User: What does the starting design look like against this bacterial 6-carboxy-5,6,7,8-tetrahydropterin synthase?

Target: MAGTQVMRKVKVEGGYLNFSSAHFITYSGKCERLHGHNYGVLVEVEGELGSDGLVFDFTILKKRTKEICQQLDHRFLLPVRNPHLELTRSSDGWEVRFRERRYVFPHSDVVELPIENSTSELLAQYICEKLCQVLEEYPTAGLRSIMVGVEEAPTQMAFYRQELHL

Starting nanobody: EVQLVESGGGLVQPGGSLRLSCAASGFTLSRFDMSWVRQAPGKGLEWVSYITGFRGETNYADSVKGRFTISRDNSKNTLYLQMNSLRAEDTASYYCARQDPLTGLLAVWGQGTLVTVSS

Structure prediction before any mutation:
Amino acid sequence: MAGTQVMRKVKVEGGYLNFSSAHFITYSGKCERLHGHNYGVLVEVEGELGSDGLVFDFTILKKRTKEICQQLDHRFLLPVRNPHLELTRSSDGWEVRFRERRYVFPHSDVVELPIENSTSELLAQYICEKLCQVLEEYPTAGLRSIMVGVEEAPTQMAFYRQELHL
Amino acid sequence: EVQLVESGGGLVQPGGSLRLSCAASGFTLSRFDMSWVRQAPGKGLEWVSYITGFRGETNYADSVKGRFTISRDNSKNTLYLQMNSLRAEDTASYYCARQDPLTGLLAVWGQGTLVTVSS
């Protein structure tokens, strides 16, 4: 039985929640040329107030989100589930092919993402899911949802929201 | 307390089948990348299979592909490994493990369950 508790929201955002990465996406039978963005990240959590009057500790939320961003930062965002790219892993790194184009990246320059395309929408989903995993070690019983926004350019933000079921 | 407890091991003849279970407590199993890892007597650890958190996408070592199936039941917070067409070389202690979301290392382990394939 869900209570009649009032849901509250807290949000973290700002210049410290970001990552700079290289990528390209596939769409409409095409593949973009290699380029990059300075991505901004926003996180909003919604839930019931705990006994201390908090929905969730801002310091923890900032810290854990920043850690996730740091893993993406200064990397090529490799969408390992993309059906249009030919992806070959070797001891030397990754080879990424689209038709006549060929890219070779050292392993250390790549972050492998379990997503179909490195769109802002799917990056928001990835970050949100990682944050859900990372926050499991904290008291989260009152949290209803976590939402992540990813901004690849000013005023262009995509969101993903994960409901948390107790 | 975060715990993983495996069960379902035993003695089976070549060509036979077994289903291993890994009961998780203290965390939501469906949110984490989970693996089965095995260790044959006198040998090192060999990764067998994983299932991703959330979407539940699976992957297998070449040595077991087509014979083993990893799955989970979210209502029971339990991971499974269905092992078919068993061979003598599948004899090992089987462990389930939870991947750390940031490091990628297998950081939480069960105690293991022994599978012996022998005629």

Advisor: Every structure and outcome here is computed rather than measured. Residues are numbered sequentially along each chain, not by an antibody scheme.

In CDR1, Thr28, Arg31 and Phe32 gather around the target's helical Gln133 and Glu136. In CDR2, Phe54 rests against target Glu129, Gln133 and Gln162, while Arg55 and Glu57 form salt bridges with the target's loop residues Glu116 and Arg81, respectively. In CDR3, Pro101 and Leu102 cover target Val134, and their backbones hydrogen-bond to Lys130 and Gln71.

User: What does Arg31→Tyr + Leu102→Phe do to the nanobody?

Advisor: It is predicted to impair binding. Tyr31 lies against target Cys132, Glu136, Leu164 and His165 but gives up the Glu136 salt bridge. Phe102 reaches target Ile68 but loses the backbone hydrogen bond to Gln71. Neighbouring contacts loosen too, so the rings may fit awkwardly, though neither can be blamed alone.

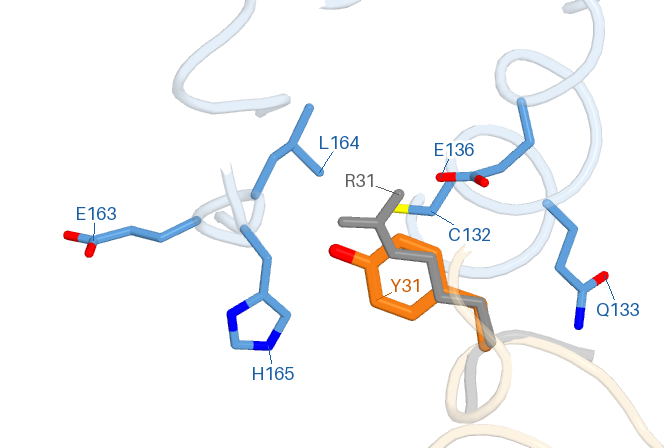
Arg31→Tyr near target Cys132, Glu136, Leu164 and His165, with the old side chain gray, the new one orange and target residues blue. Dashes in these pictures mark polar contacts in a single prediction; a bond that most other predictions lack is treated as absent in the text.

User: And Phe54→Ser + Arg55→Lys in CDR2?

Advisor: Computed binding goes down sharply, and no reliable pose emerges. Serine cannot cover the surface that Phe54 did, and lysine keeps the charge but may not reproduce Arg55's bonds to target Glu116 and the Pro114 backbone.

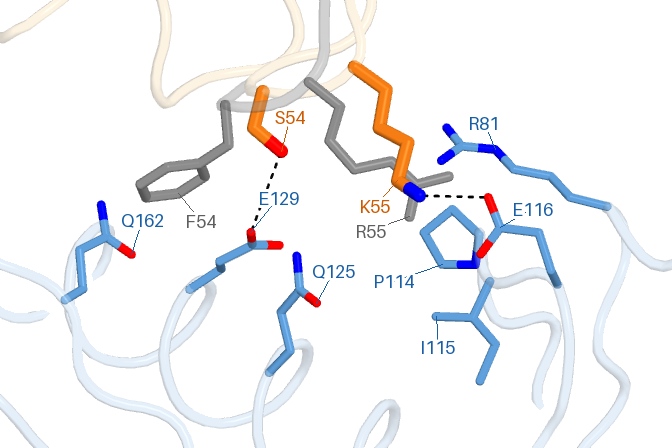
Phe54→Ser + Arg55→Lys with target Pro114, Glu116, Glu129 and Gln162.

User: How about Phe32→Tyr + Leu102→Ile?

Advisor: The pair is predicted to be severely damaging, leaving the nanobody's placement uncertain. The added hydroxyl might disturb packing on target Gln133 and Glu136, or isoleucine's earlier branching might fit poorly against Val134.

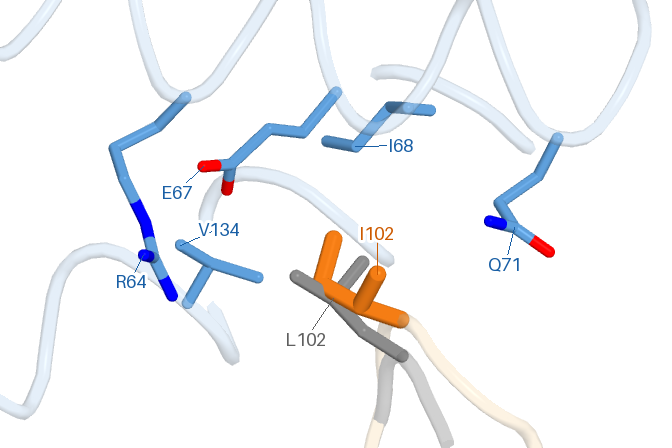
Leu102→Ile among target Glu67, Ile68, Gln71 and Val134.

User: What about Arg31→Ile alone?

Advisor: This variant is expected to be a stronger binder and becomes the running best. Ile31 keeps the backbone hydrogen bond to target Gln133 and nestles against Cys132, Gln133 and Glu136. Compact nonpolar packing apparently outweighs the lost Glu136 salt bridge, perhaps because exposed ion pairs compete with water.

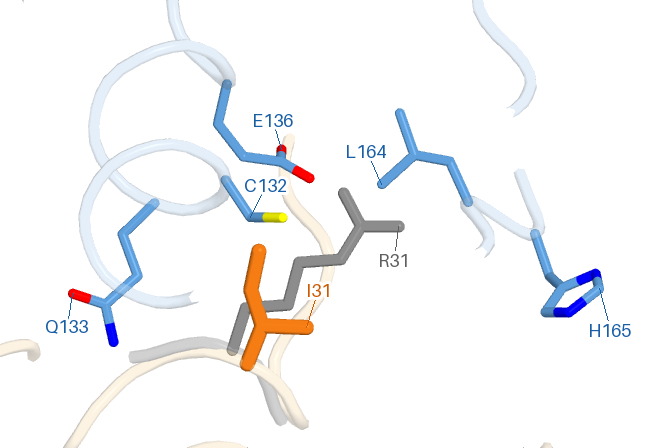
Arg31→Ile beside target Cys132, Gln133 and Glu136.

User: With Ile31 in place, what does Phe27→Leu + Phe54→Ile do?

Advisor: The modelled interface deteriorates badly, with no dependable pose. Phe27 only grazed target Glu136, whereas Phe54 spanned Glu129, Gln133 and Gln162. That suggests the flat ring at 54 matters, although Phe27 could be supporting the shape of CDR1.

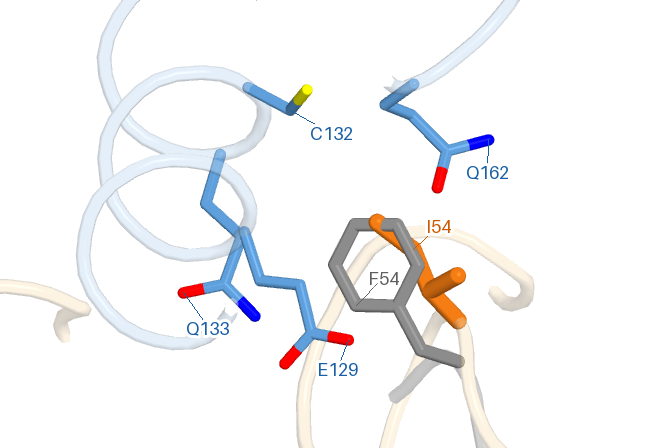
Phe54→Ile near target Glu129, Cys132, Gln133 and Gln162.

User: And Phe32→Met + Thr103→Ser?

Advisor: Computed binding goes up, and both edits join the running best. Met32 packs against target Gln133 and Glu136 as Phe32 did, while CDR3 position 103 has no lasting contact before or after. Binder Arg55 gains packing on target Arg81, and Thr28 loses a hydrogen bond to Glu136. Methionine's flexibility may help, but the contacts offer no clear explanation.

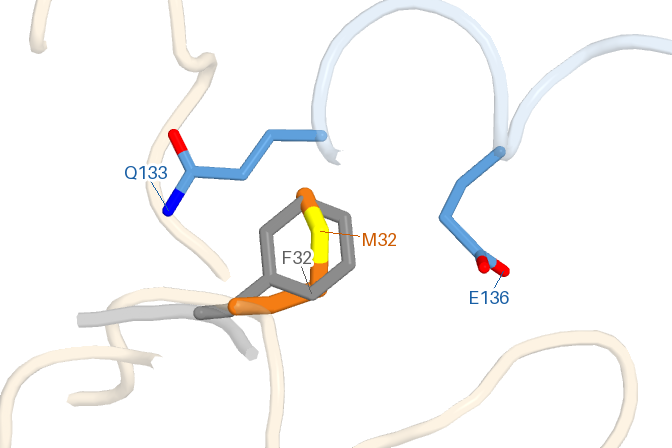
Phe32→Met against target Gln133 and Glu136.

User: What happens with Pro101→Trp in CDR3?

Advisor: It is expected to be a much weaker binder. Tryptophan reaches target Ile68 and Gln71 but loses proline's backbone hydrogen bond to Lys130. Binder Leu102 also loses its hold on target Gln71 and Val134. The bulky ring probably displaces a loop that proline held in shape, and a new salt bridge from binder Asp33 to Lys130 does not compensate.

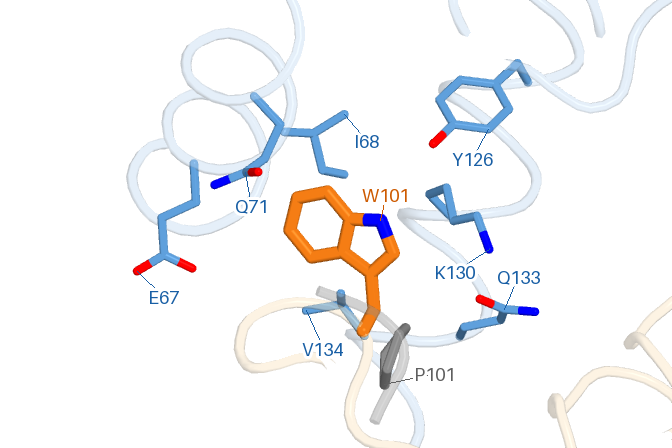
Pro101→Trp among target Ile68, Gln71, Lys130 and Val134.

User: And next door, Leu102→Ser?

Advisor: This is predicted to impair binding greatly. Leu102 packed against target Glu67 and Val134, with a backbone hydrogen bond to Gln71. Serine trades these for a hydrogen bond to Arg64, and binder Pro101 loses its bond to target Lys130. A sizeable nonpolar side chain seems necessary to seat CDR3.

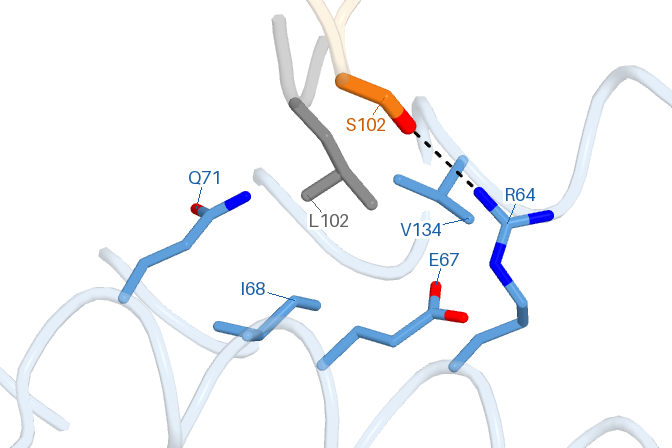
Leu102→Ser with target Arg64, Glu67, Gln71 and Val134.

User: How does Ile31→Ser fare?

Advisor: Computed binding goes down. Serine keeps the backbone bond to target Gln133 and adds a hydrogen bond to Glu136, but the packing on Cys132 and Glu136 disappears. As with arginine, a polar contact here appears to be worth less than isoleucine's fit.

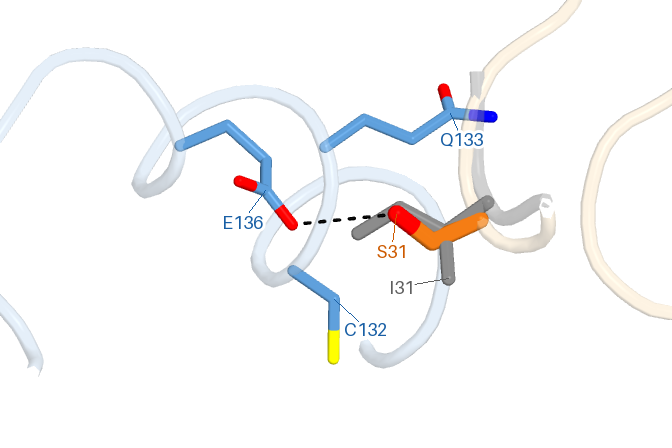
Ile31→Ser beside target Cys132, Gln133 and Glu136.

User: What about Thr28→His + Met32→Thr?

Advisor: The modelled interface deteriorates. His28 keeps the backbone bond to target Glu136, adds a further hydrogen bond and packs on Glu136 and Leu166. Thr32, however, no longer reliably reaches Gln133 or Glu136. Shortening residue 32 is the likelier cost, though it is not tested separately.

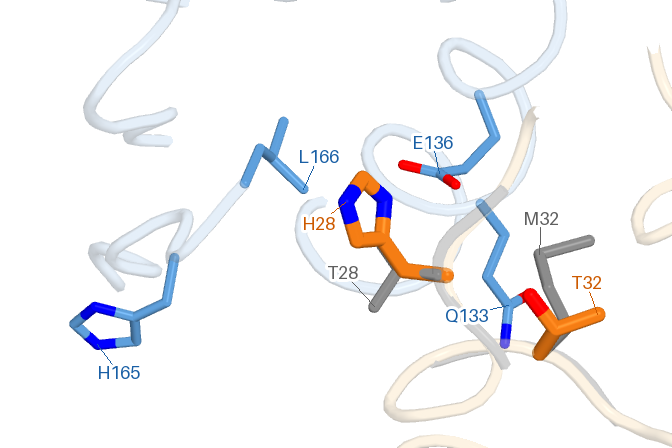
Thr28→His + Met32→Thr near target Gln133, Glu136 and Leu166.

User: And Met32→Tyr + Arg55→Asn?

Advisor: Together they are predicted to be very damaging. Tyr32 retains the packing and adds hydrogen bonds to target Glu136 and the Gln133 backbone. Asn55 forfeits the Glu116 salt bridge and merely brushes Arg81. Losing that bridge is a plausible cause, but Tyr32 also appeared in an earlier unfavorable pair.

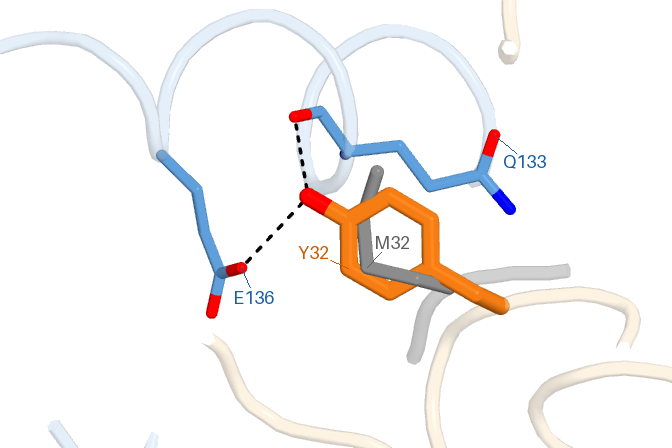
Met32→Tyr against target Gln133 and Glu136.

User: What does Thr28→Asn do?

Advisor: It is predicted to be tolerated, with essentially no change, so the running best keeps threonine. Asn28 loses the backbone bond to target Glu136 and only skims Glu136 and His165, while binder Asp33 gains a hydrogen bond to target Gln133. Position 28 seems peripheral.

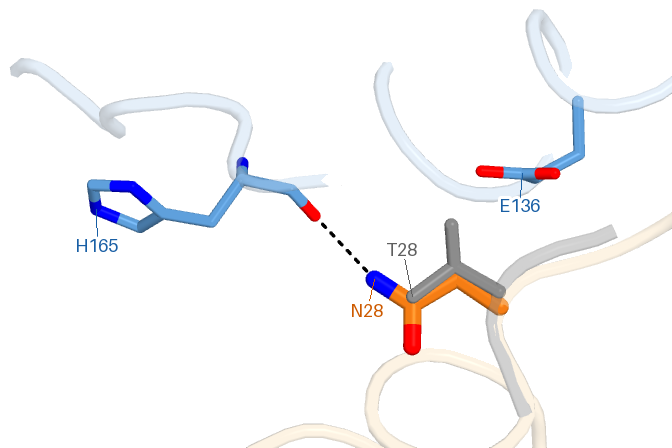
Thr28→Asn near target Glu136 and His165.

User: How about Met32→Ser + Phe54→Asn?

Advisor: Computed binding drops steeply, and the model finds no convincing pose. Both edits put small polar groups where larger side chains packed around target Gln133, with Phe54 also covering Glu129, Cys132 and Gln162. Too little surface probably remains to hold that helix.

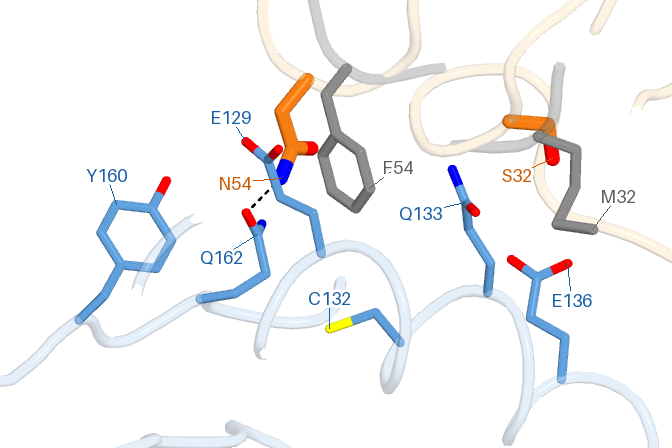
Met32→Ser + Phe54→Asn with target Glu129, Gln133, Glu136 and Gln162.

User: And Met32→His + Pro101→Arg?

Advisor: This variant is expected to be a far weaker binder, again without a trustworthy pose. Arginine removes proline's constraint and could bring positive charge near target Lys130, while histidine may not match methionine's packing on Gln133 and Glu136. Either could be responsible.

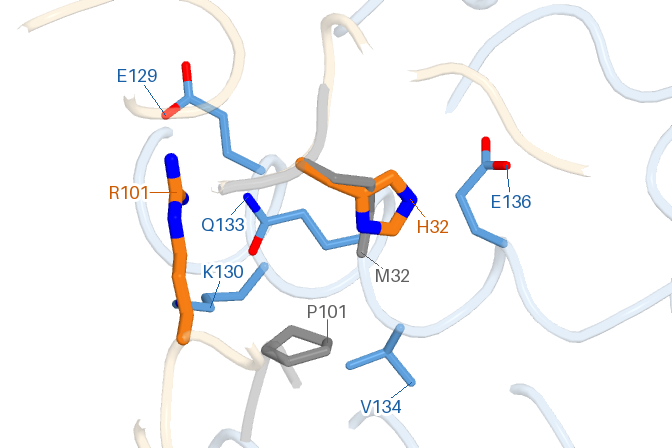
Met32→His + Pro101→Arg, laid onto the earlier design's pose, near target Lys130, Gln133, Val134 and Glu136.

User: What about Tyr50→Glu + Glu57→Trp in CDR2?

Advisor: The pair is predicted to be advantageous, and both edits enter the running best. Trp57 exchanges the salt bridge with target Arg81 for packing across Arg81, Pro114 and Glu116, plus a hydrogen bond to the Pro114 backbone. Binder Thr58 gains a backbone bond to Arg81, and Asp33 engages target Lys130 and Gln133, although Thr28 and Ile31 shed some contact. The broad indole plausibly suits these loops, but Glu50, which like Tyr50 makes no steady contact, could help indirectly.

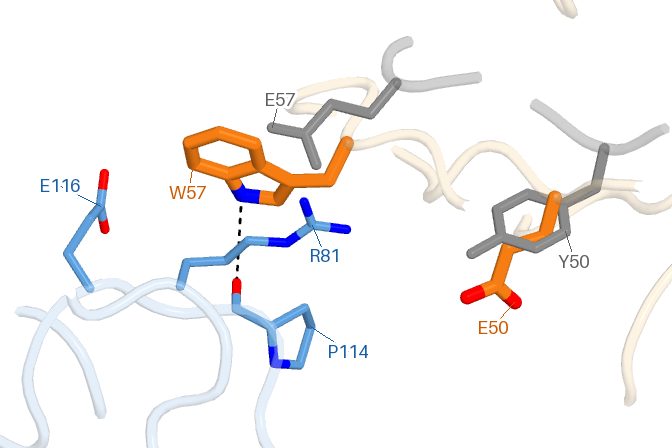
Tyr50→Glu + Glu57→Trp with target Arg81, Pro114 and Glu116.

User: And Asp33→Ser in CDR1?

Advisor: Computed binding goes down. Serine loses aspartate's salt bridge with target Lys130 and its hydrogen bond to Gln133, and binder Trp57 loses its bond to the target's Pro114 backbone. This charge pair appears to contribute, so Asp33 stays.

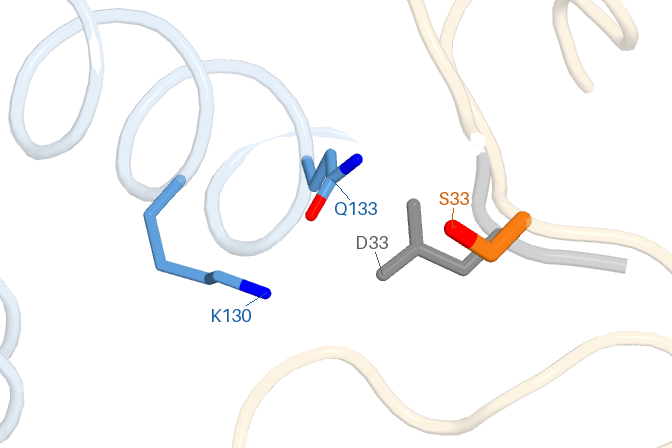
Asp33→Ser beside target Lys130 and Gln133.

User: Which design is best overall?

Advisor: The one carrying Arg31→Ile + Phe32→Met + Tyr50→Glu + Glu57→Trp + Thr103→Ser. It has a confidently modelled interface and is expected to be a much stronger binder than the start.

Its sequence: EVQLVESGGGLVQPGGSLRLSCAASGFTLSIMDMSWVRQAPGKGLEWVSEITGFRGWTNYADSVKGRFTISRDNSKNTLYLQMNSLRAEDTASYYCARQDPLSGLLAVWGQGTLVTVSS

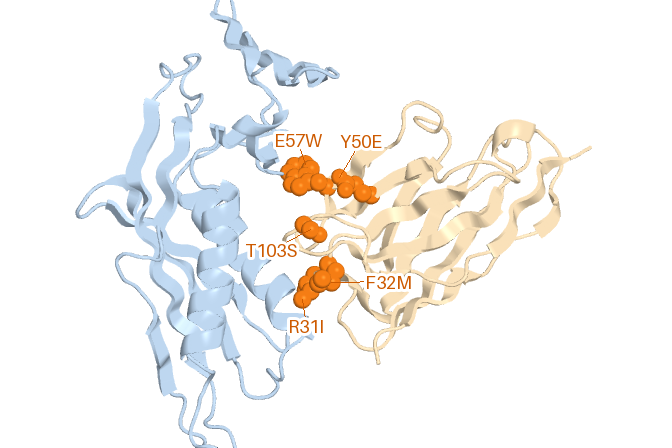
The whole final complex, with the target pale blue, the binder pale orange and side chains that differ from the start as orange spheres.

User: So what does this target want from a binder?

Advisor: The predictions favor close, largely nonpolar packing along the target helix from Glu129 to Glu136, with compact Ile31, flexible Met32 and aromatic Phe54 on the binder. In CDR3, they favor rigid Pro101 and nonpolar Leu102 over target Val134. On the target's loops, they favor broad Trp57 across Arg81, Pro114 and Glu116. Charge seems useful where binder Asp33 meets target Lys130 and, less certainly, where Arg55 meets Glu116.

The evidence is firmest at binder positions 31, 33, 101 and 102, which were changed singly, while 32, 54, 55 and 57 changed only in pairs. Position 28 has some latitude. The predictions argue against a bulky residue at 101, removing the acid at 33 or the ring at 54, and swapping well-packed side chains for small polar ones, even when that adds a hydrogen bond.